The target was the probable dihydroneopterin aldolase of Chlamydia muridarum. Its binding site lay across helices and their flanking loops, and combined hydrophobic, polar and charged surfaces. The binder was an antibody Fv. All structures and effects on binding were computed, not measured.

Target sequence: MYRLDVTNFRVWVSIGVSEQERYHKQPILVSVSLVFREEPKVCSTDEISDGICYAALVSLIEQTAANHPCALLERLAKVLLEKLEESLAQFVCKIDLRVSKERPPIPNLLSPVSFSISKEVP

Starting design: VH: EVQLVQSGAEVKKPGASVKVSCKASGYDFARFHVHWVRQAPGQGLEWIGGILLVLGKLFYRRKFQGRVTMTADTSTSTVYMELSSLRSEDTAVYYCARNAVFILAFIYWGQGTLVTVSS VL: DVQVTQSPSSLSASVGDRVTITCRSSESILESDSYIDLSWYLHKPGKAPQLLIYEINTRASGVPDRFSGSGSGTDFTLTISSLQPEDFATYYCQQYSRYRYTFGQGTKVEIK

A model of the two together, with the target as the first chain:
């Protein structure tokens, strides 16, 4: 099994149910795990062009989140998952995605709120 | 260097079929989707459909459903688009095009193939 | 099917002018239950189309910074900040959703 993980990449997005919450961008942590259909060519060639560029991956996540403002964390996760699946389906057979709201506006909630999706890519 | 090289111009009669080829080079053929786009004289660009090679899936614009067939031959790195029951309004330049890993839009294009349908 | 409409159908402009082309999609980025992308292409007679902008506002490699894209929801804009002689062409927006693509009808930019 060959897997690439990007853990807790921070994006700044307008998200939340209220206009006040959406007015200022807030940090959302995005974690992605990609399971490859077969050994990536870069494993044998050591050529940068033969692998998935993790800088391009995080840039895709950031651009997609910025261009698709959402009220709910679950909606953001679905939009990101679909972009990832449709961009990478030829390379990966499974995508695990987690999005976390670092500062939920809920009194006495001390930890981030997270939503996770796991999807097999046929 | 990514290249998409298409077959030459075709002249067909109404009711016939045409099969246009698109030979790919400079990349891992099976890893990328290939799409077909046409432009009739005086008209805009029109997406016809695409073949998602590694997924084994075909997507056709509804207008062409039942008249278009897209296939691929991995041994020659060639994609084909066949359009049947040709009409005069099918006269157009037909392009094959390809997306990139993180870009769903069409970054690479073939040179185009003129198909003329006339009696 | 998704409908994509450009405005204007044609325009006349001089070198150095700021040009704005708009694109409206019948399917909203904000309200669709699918991921949607919006792209812009340049097309000259006798040549294959050239990708200018993808993901609403990202320039493709080698595209000059005078080209910019913006928009959200159903309404999108391509702006050419200072028109150059090589920019006289037909411009197309393209909507993507669920492995399917729809082009706008095109906007022809001509020399005044």
């Amino acid at each position: 099994m060959y897997r690439l993980d990007v853990t807790n990449f921070r994006v700044w997005v307008s998200i939340g149910v209220s206009e006040q919450e959406r007015y200022h961008k807030q940090p959302i942590l995005v974690s992605v795990s990609l399971v490859f259909r077969e050994e990536p060519k870069v494993c044998s060639t050591d050529e940068i062009s033969d692998g998935i560029c993790y800088a391009a991956l995080v840039s895709l996540i950031e651009q997609t989140a910025a261009n698709h403002p959402c009220a709910l964390l679950e909606r953001l996760a679905k939009v990101l998952l679909e972009k990832l699946e449709e961009s990478l389906a030829q390379f990966v057979c499974k995508i695990d995605l987690r999005v976390s709201k670092e500062r939920p506006p809920i009194p006495n909630l001390l930890s981030p709120v997270s939503f996770s999706i796991s999807k097999e890519v046929p | 260097e990514v290249q998409l090289v298409q077959s030459g111009a075709e002249v067909k009669k109404p009711g016939a079929s045409v099969k246009v080829s698109c030979k790919a080079s400079g990349y891992d053929f099976a890893r990328f989707h290939v799409h077909w786009v046409r432009q009739a004289p005086g008209q805009g660009l029109e997406w016809i459909g695409g073949i998602l090679l590694v997924l084994g899936k075909l997507f056709y614009r509804r207008k062409f459903q039942g008249r278009v067939t897209m296939t691929a031959d991995t041994s020659t790195s060639t994609v084909y688009m066949e359009l049947s029951s040709l009409r005069s309004e099918d006269t157009a330049v037909y392009y094959c095009a390809r997306n990139a890993v993180f870009i769903l839009a069409f970054i690479y294009w073939g040179q185009g193939t003129l198909v003329t349908v006339s009696s | 099917d998704v409908q994509v409409t450009q405005s204007p159908s044609s325009l006349s402009a001089s070198v150095g002018d700021r040009v704005t082309i708009t694109c409206r999609s019948s399917e909203s980025i904000l309200e669709s239950d699918s991921y949607i992308d919006l792209s812009w292409y340049l097309h000259k007679p006798g040549k294959a189309p050239q990708l200018l902008i993808y993901e609403i506002n990202t320039r493709a490699s080698g595209v000059p910074d005078r080209f910019s894209g913006s928009g959200s929801g159903t309404d999108f804009t391509l702006t050419i900040s200072s028109l150059q002689p090589e920019d006289f062409a037909t411009y197309y927006c393209q909507q993507y959703s669920r492995y399917r693509y729809t082009f706008g009808q095109g906007t022809k930019v001509e020399i005044k």

Binder residues carry the prefix H: (heavy chain) or L: (light chain), and target residues have none. Numbering is sequential along each chain.

In the starting model, H:F102 of CDR-H3 rested on I52, A56, L57, L60 and L88, while other heavy-chain residues covered the A89–F91 loop. CDR-L1 reached from H68 to K83, CDR-L2 met Q63, N67 and K83, and CDR-L3 met E86. Each mutant combined several swaps and was compared with the template, the best design at that point.

## Mutant 1

H:F32T/L:S32Y/L:Y96R was predicted to be slightly advantageous and became the template. In CDR-L3, L:R96 replaced tyrosine's hydrogen bond and packing at E86 with a salt bridge, although it sat near the like-charged K83. H:F32 had only grazed F91, whereas H:T32 made a backbone hydrogen bond to Q90. L:Y32 kept a backbone bond to R75, and L:D37 gained a salt bridge with K83. No single swap could be credited.

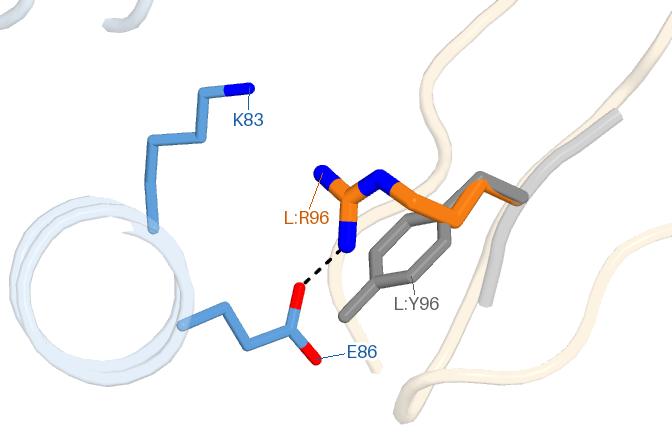
L:Y96R beside K83 and E86, with the old side chain gray, the new one orange and target residues blue. Only one of the repeated predictions is pictured each time, with dashes for its possible hydrogen bonds; the text follows the consensus of the predictions, so the two can differ.

## Mutant 2

H:R31N/H:L104D was predicted to be severely damaging. In the template, H:R31 lay against F91 and made a backbone bond to Q90, while H:L104 of CDR-H3 packed against E86 and S87. The mutant could not be placed reliably on the target. Aspartate beside E86 may have replaced packing with charge repulsion, and asparagine may have been too short to cover F91.

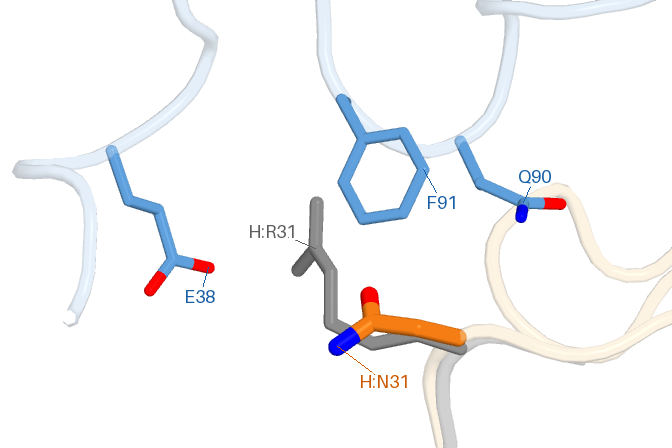
H:R31N with E38, Q90 and F91.

## Mutant 3

H:F102L/L:R96Y was predicted to weaken binding. Leucine retained most of phenylalanine's hydrophobic contacts but no longer reached I52, suggesting that it filled the patch less completely. The restored L:Y96 met E86 through a hydrogen bond and packing instead of a salt bridge, and the L:D37–K83 bridge also disappeared.

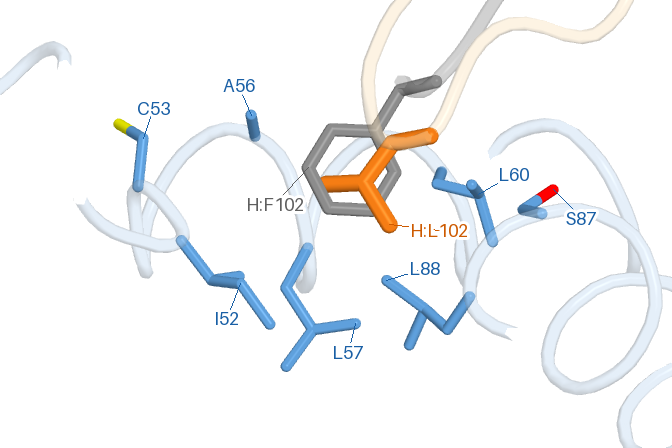
H:F102L among I52, A56, L57, L60 and L88.

## Mutant 4

L:S34R/L:E55H/L:R96M was predicted to be damaging. Unlike the loosely engaged serine, L:R34 formed a salt bridge with E82, but it also approached the positive K78. L:H55 hydrogen-bonded to Q63 and gave up the bridge to K83, while L:M96 gave up the bridge to E86. The new charge pair apparently did not repay these losses.

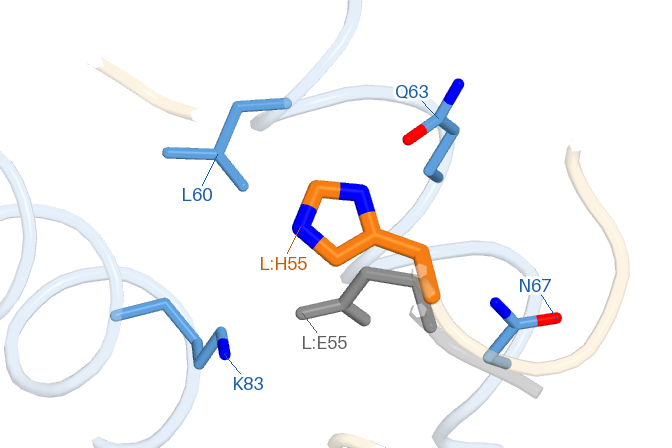
L:E55H with L60, Q63, N67 and K83.

## Mutant 5

L:L30I/L:S34T/L:T58V was predicted to be tolerated, without a gain, so the template stayed. L:T34 engaged R75, K78 and E82 more closely than serine had, whereas L:I30 lost leucine's contact with P69. In CDR-L2, L:V58 exchanged a hydrogen bond to Q63 for packing. These effects may have cancelled out.

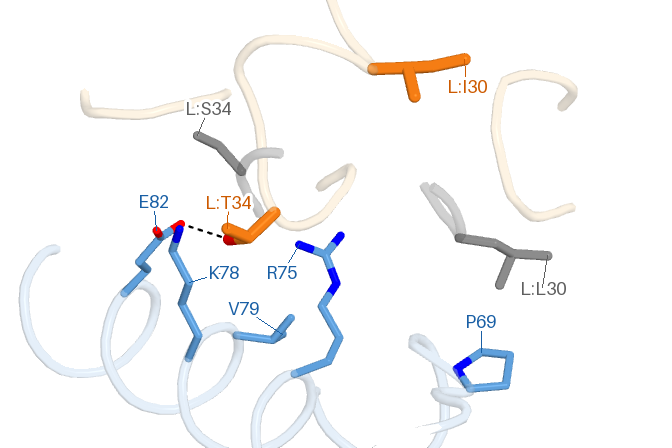
L:S34T and L:L30I with P69, R75, K78, V79 and E82.

## Mutant 6

Weaker binding was predicted for H:L55K/L:S34T. In CDR-H2, leucine had rested on A89; lysine lay against P122 instead and brought a positive charge close to R37. L:T34 added packing against E82. Since that threonine had been tolerated in mutant 5, the lysine was the likelier cause.

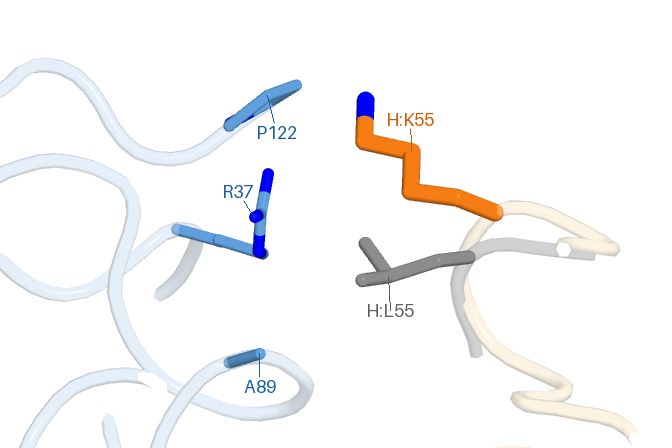
H:L55K with R37, A89 and P122.

## Mutant 7

H:K57L/H:F102Y was predicted to weaken binding greatly, and no dependable binding geometry emerged. H:K57 had only brushed P122, whereas H:F102 had occupied the hydrophobic patch. Burying tyrosine's hydroxyl among nonpolar side chains was a plausible cost, although the swaps were not separated.

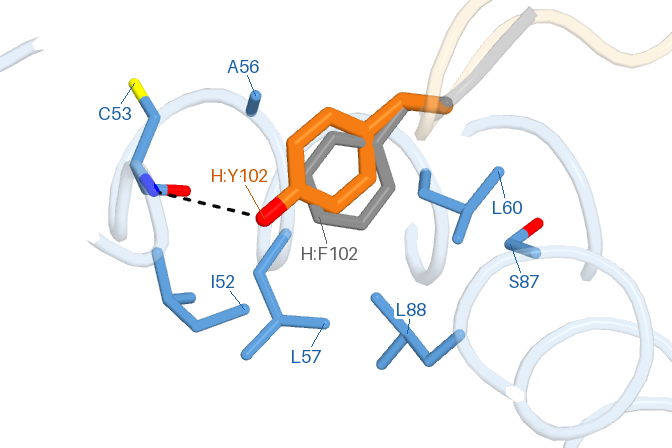
H:F102Y with I52, A56, L57, L60 and L88.

## Mutant 8

H:V54S/L:R96Q/L:Y99N was predicted to be neutral and was not retained. H:S54 lost most of valine's packing against Q90. L:Q96 replaced the E86 salt bridge with a hydrogen bond and removed the positive charge near K83, while L:N99 kept tyrosine's contact with E86 and added a backbone bond. The bridge thus appeared dispensable, perhaps because nearby repulsion had offset it.

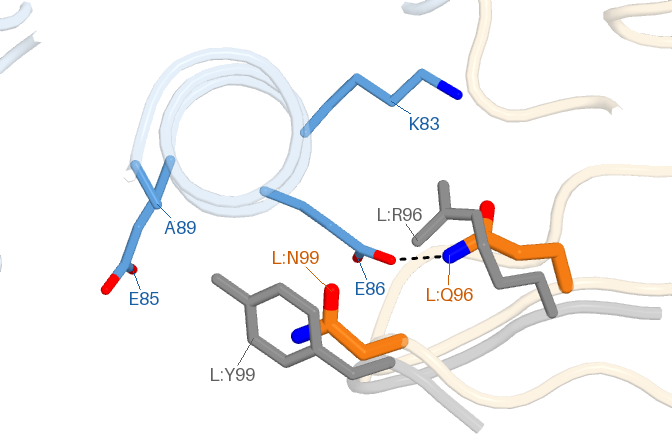
L:R96Q and L:Y99N with K83, E85, E86 and A89.

## Mutant 9

The CDR-L1 pair L:L30V/L:Y35H was predicted to be damaging. The shorter valine no longer reached P69. Histidine preserved much of tyrosine's packing, losing T64 and adding E82. Loss of the P69 contact had been tolerated in mutant 5, so the smaller, more polar ring may have mattered, but the contacts gave no clear answer.

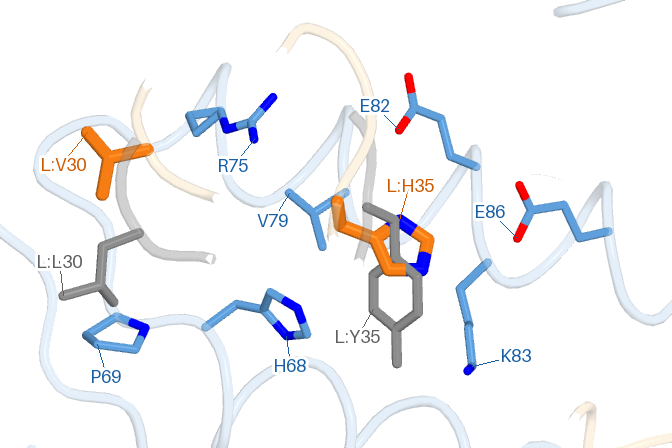
L:Y35H and L:L30V with H68, P69, V79, E82 and K83.

## Mutant 10

H:L55Q/L:N57H left predicted binding essentially unchanged, and the template stayed. Glutamine kept leucine's packing against A89 and added a hydrogen bond to that residue's backbone. L:H57 preserved the bond to N67 and added packing, while neighbouring CDR-L2 contacts with Q63 lapsed. An uncharged polar residue therefore seemed acceptable in place of H:L55.

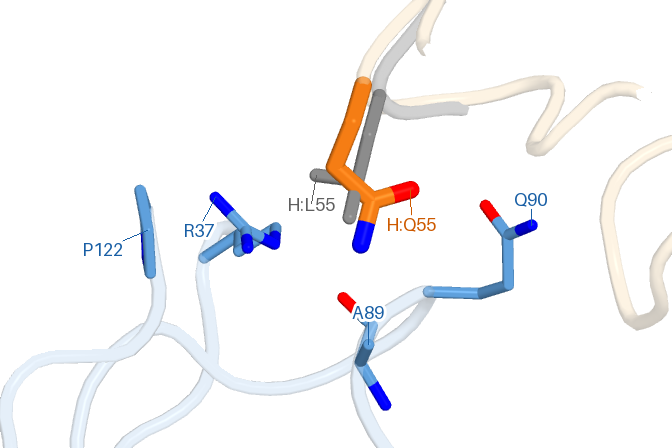
H:L55Q with R37, A89, Q90 and P122.

## Mutant 11

H:T32F/H:H33I/H:K57R was predicted to be tolerated but was not carried forward. Both swapped CDR-H1 residues lost their contacts with Q90. H:R57 hydrogen-bonded to the backbone of P122, which lysine had scarcely reached, and H:D28 gained a salt bridge with K41, possibly in compensation.

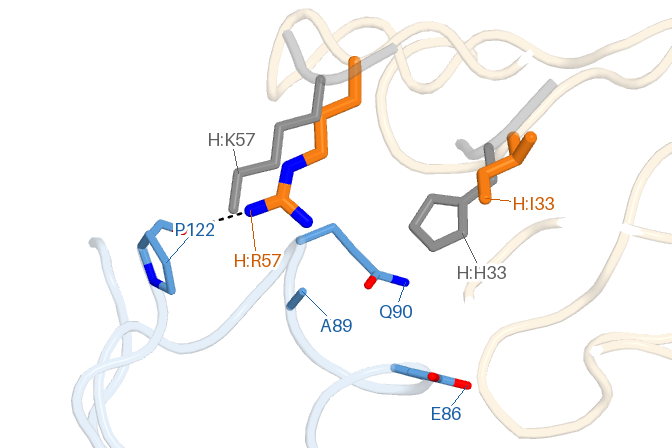
H:K57R and H:H33I with E86, A89, Q90 and P122.

## Mutant 12

H:R31T/H:T32Q was predicted to weaken binding. H:T31 hydrogen-bonded to Q90 but lacked arginine's packing against F91, and H:Q32 lost the backbone bond to Q90. Because mutant 11 had tolerated losing that bond, the shorter side chain of H:T31 was a reasonable suspect.

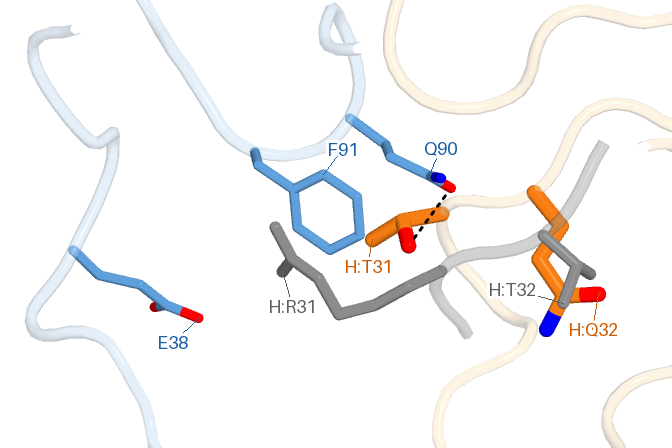
H:R31T and H:T32Q with E38, Q90 and F91.

## Mutant 13

L:D33E/L:R96N was predicted to strengthen binding and became the template. Both positions gave up salt bridges: L:E33 held K78 through a backbone bond instead, and L:N96 made only marginal contact with E86. However, asparagine removed the positive charge near K83, and new packing appeared between H:L104 and K83, H:H33 and E86, and L:I29 and H68. Reduced repulsion and a closer fit may have outweighed the lost bridges.

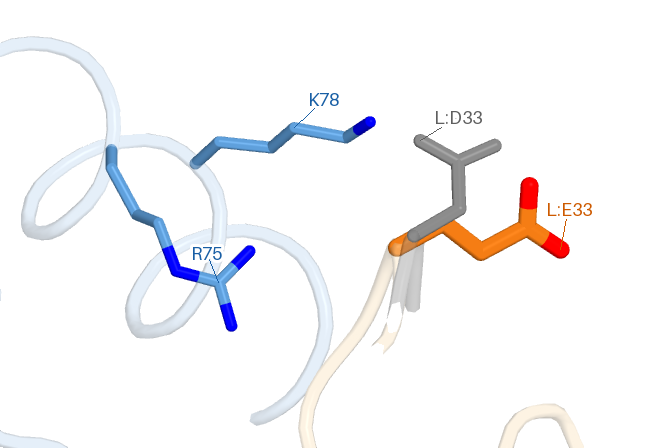
L:D33E with R75 and K78.

## Mutant 14

H:A30T/H:V101P was predicted to be damaging. H:T30 lost alanine's backbone bond to Q90, and H:T32, H:L52 and H:L53 also lost contacts there, although H:R31 and H:H33 gained bonds. Proline still lay against F91, as valine had. Either the bulkier threonine or a constrained CDR-H3 backbone could have disturbed the fit around Q90.

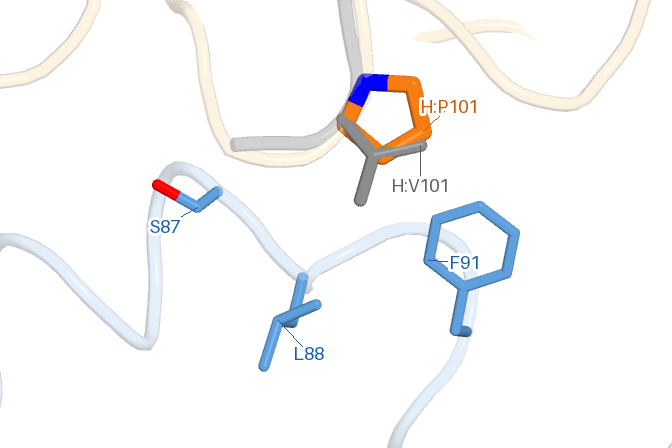
H:V101P with S87, L88 and F91.

## Mutant 15

H:L55R/L:I29P/L:Y99R was predicted, with some doubt, to weaken binding. H:R55 left A89 and Q90, bonded to the backbone of P122 and lay against the like-charged R37, echoing the lysine of mutant 6. L:P29 traded packing against H68 for a backbone bond to R75, and L:R99 preserved tyrosine's contacts with E86. Repulsion by R37 was again a plausible explanation.

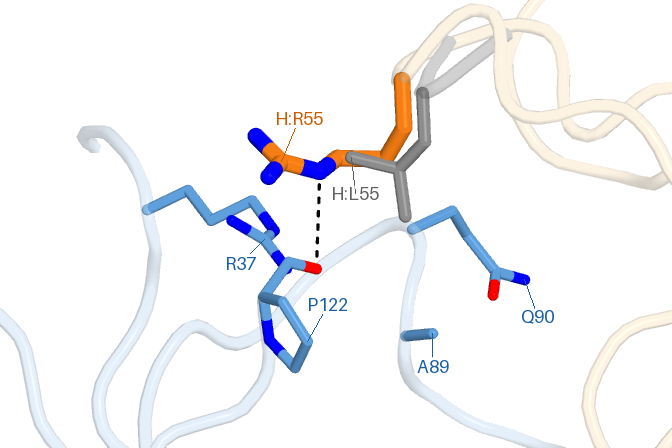
H:L55R with R37, A89, Q90 and P122.

## Mutant 16

A large loss of binding was predicted for H:V101N/H:F102K, and the mutant's position on the target was uncertain. These CDR-H3 residues had covered F91 and the hydrophobic patch around L57. An amide and a charged amine are costly to remove from water, and probably found little compensation on that nonpolar surface.

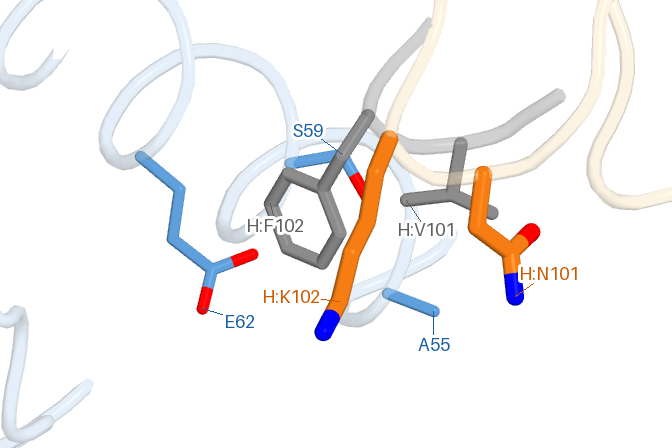
H:F102K and H:V101N with A55, S59 and E62, with the template superposed on the mutant's pose.

## Mutant 17

L:E33D/L:T58V was predicted to be slightly advantageous and became the template. The restored aspartate regained its salt bridge with K78 while keeping the backbone bond. L:V58 packed against Q63, which threonine had hardly contacted in the preceding template. L:R98 also gained a bridge to E82, though near the positive K78. The result hinted that L:R96N had been the more useful swap in mutant 13.

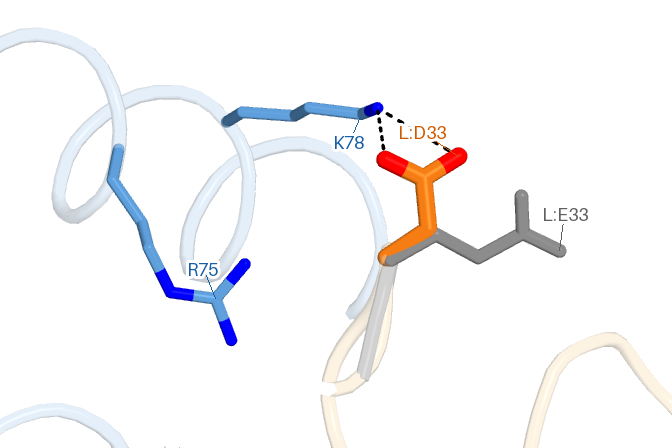
L:E33D with R75 and K78.

## Mutant 18

H:T32F/H:V101P/H:F102L was predicted to be severely damaging and yielded no trustworthy model of the complex. The replaced residues had held Q90, F91 and the hydrophobic patch, respectively. Each swap had appeared in an earlier mutant with a milder outcome, suggesting that their costs accumulated.

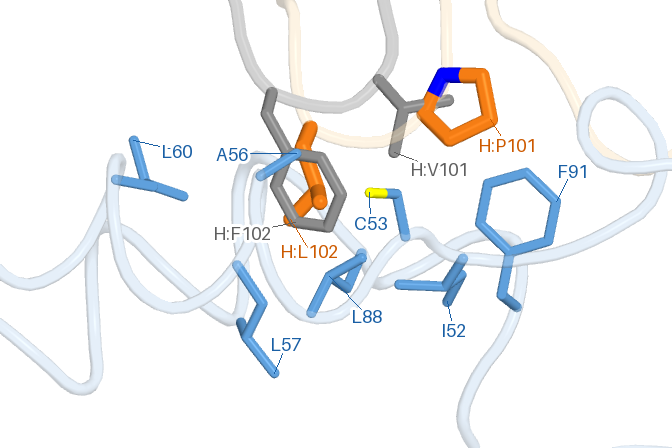
H:F102L and H:V101P with I52, A56, L57, L60, L88 and F91.

## Mutant 19

H:V34I/H:L55K/H:V101P was predicted to weaken binding. Neither H:V34 nor its replacement contacted the target consistently, and H:P101 kept valine's contact with F91. H:K55 abandoned A89 and Q90 for P122, again near R37. Both charge repulsion and proline's backbone constraint may have contributed.

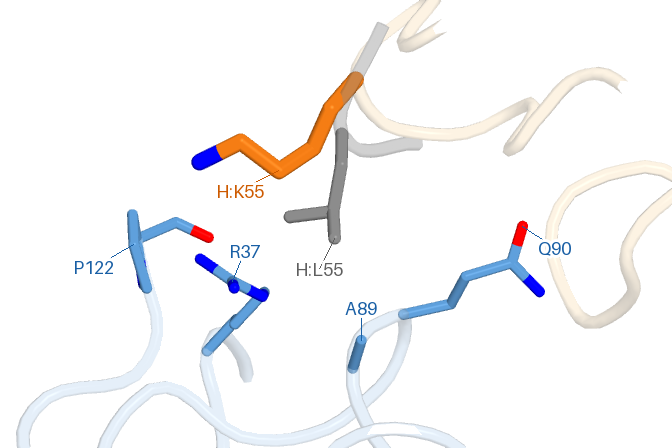
H:L55K with R37, A89, Q90 and P122.

## Final design

Mutant 17 was the best design overall and was predicted to bind far more strongly than the starting Fv. Its net swaps were H:F32T/L:S32Y/L:T58V/L:Y96N.

Final sequence: VH: EVQLVQSGAEVKKPGASVKVSCKASGYDFARTHVHWVRQAPGQGLEWIGGILLVLGKLFYRRKFQGRVTMTADTSTSTVYMELSSLRSEDTAVYYCARNAVFILAFIYWGQGTLVTVSS VL: DVQVTQSPSSLSASVGDRVTITCRSSESILEYDSYIDLSWYLHKPGKAPQLLIYEINVRASGVPDRFSGSGSGTDFTLTISSLQPEDFATYYCQQNSRYRYTFGQGTKVEIK

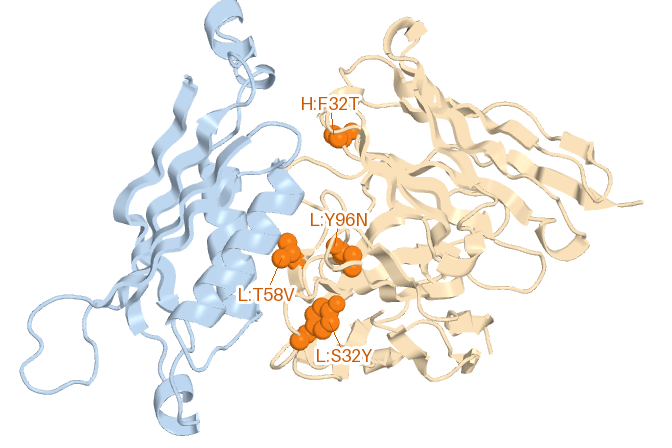
The final complex, with the target pale blue, the binder pale orange and side chains that differ from the start as orange spheres.

## What the predictions favored

Because swaps were always combined, preferences at single positions remained inferences. The clearest was for phenylalanine at H:102, covering I52, A56, L57, L60 and L88, flanked by the nonpolar H:V101 and H:L104. The predictions also favored the long H:R31 against F91 and E38, small residues at H:30 and H:32 among the backbone bonds to Q90, and an uncharged leucine or glutamine at H:55 against A89.

On the light chain, they favored acidic residues facing the target's lysines: L:D33 at K78, and L:D37 and L:E55 at K83. L:Y35 supplied aromatic packing against E82 and K83, and valine suited L:58 beside Q63. At L:96, a small neutral amide appeared preferable to an arginine that bridged to E86 but also approached K83.

The changes to avoid, by these predictions, were a smaller, polar or charged replacement for H:F102, proline at H:101, an acid at H:104 beside E86, and a positive charge at H:55 beside R37.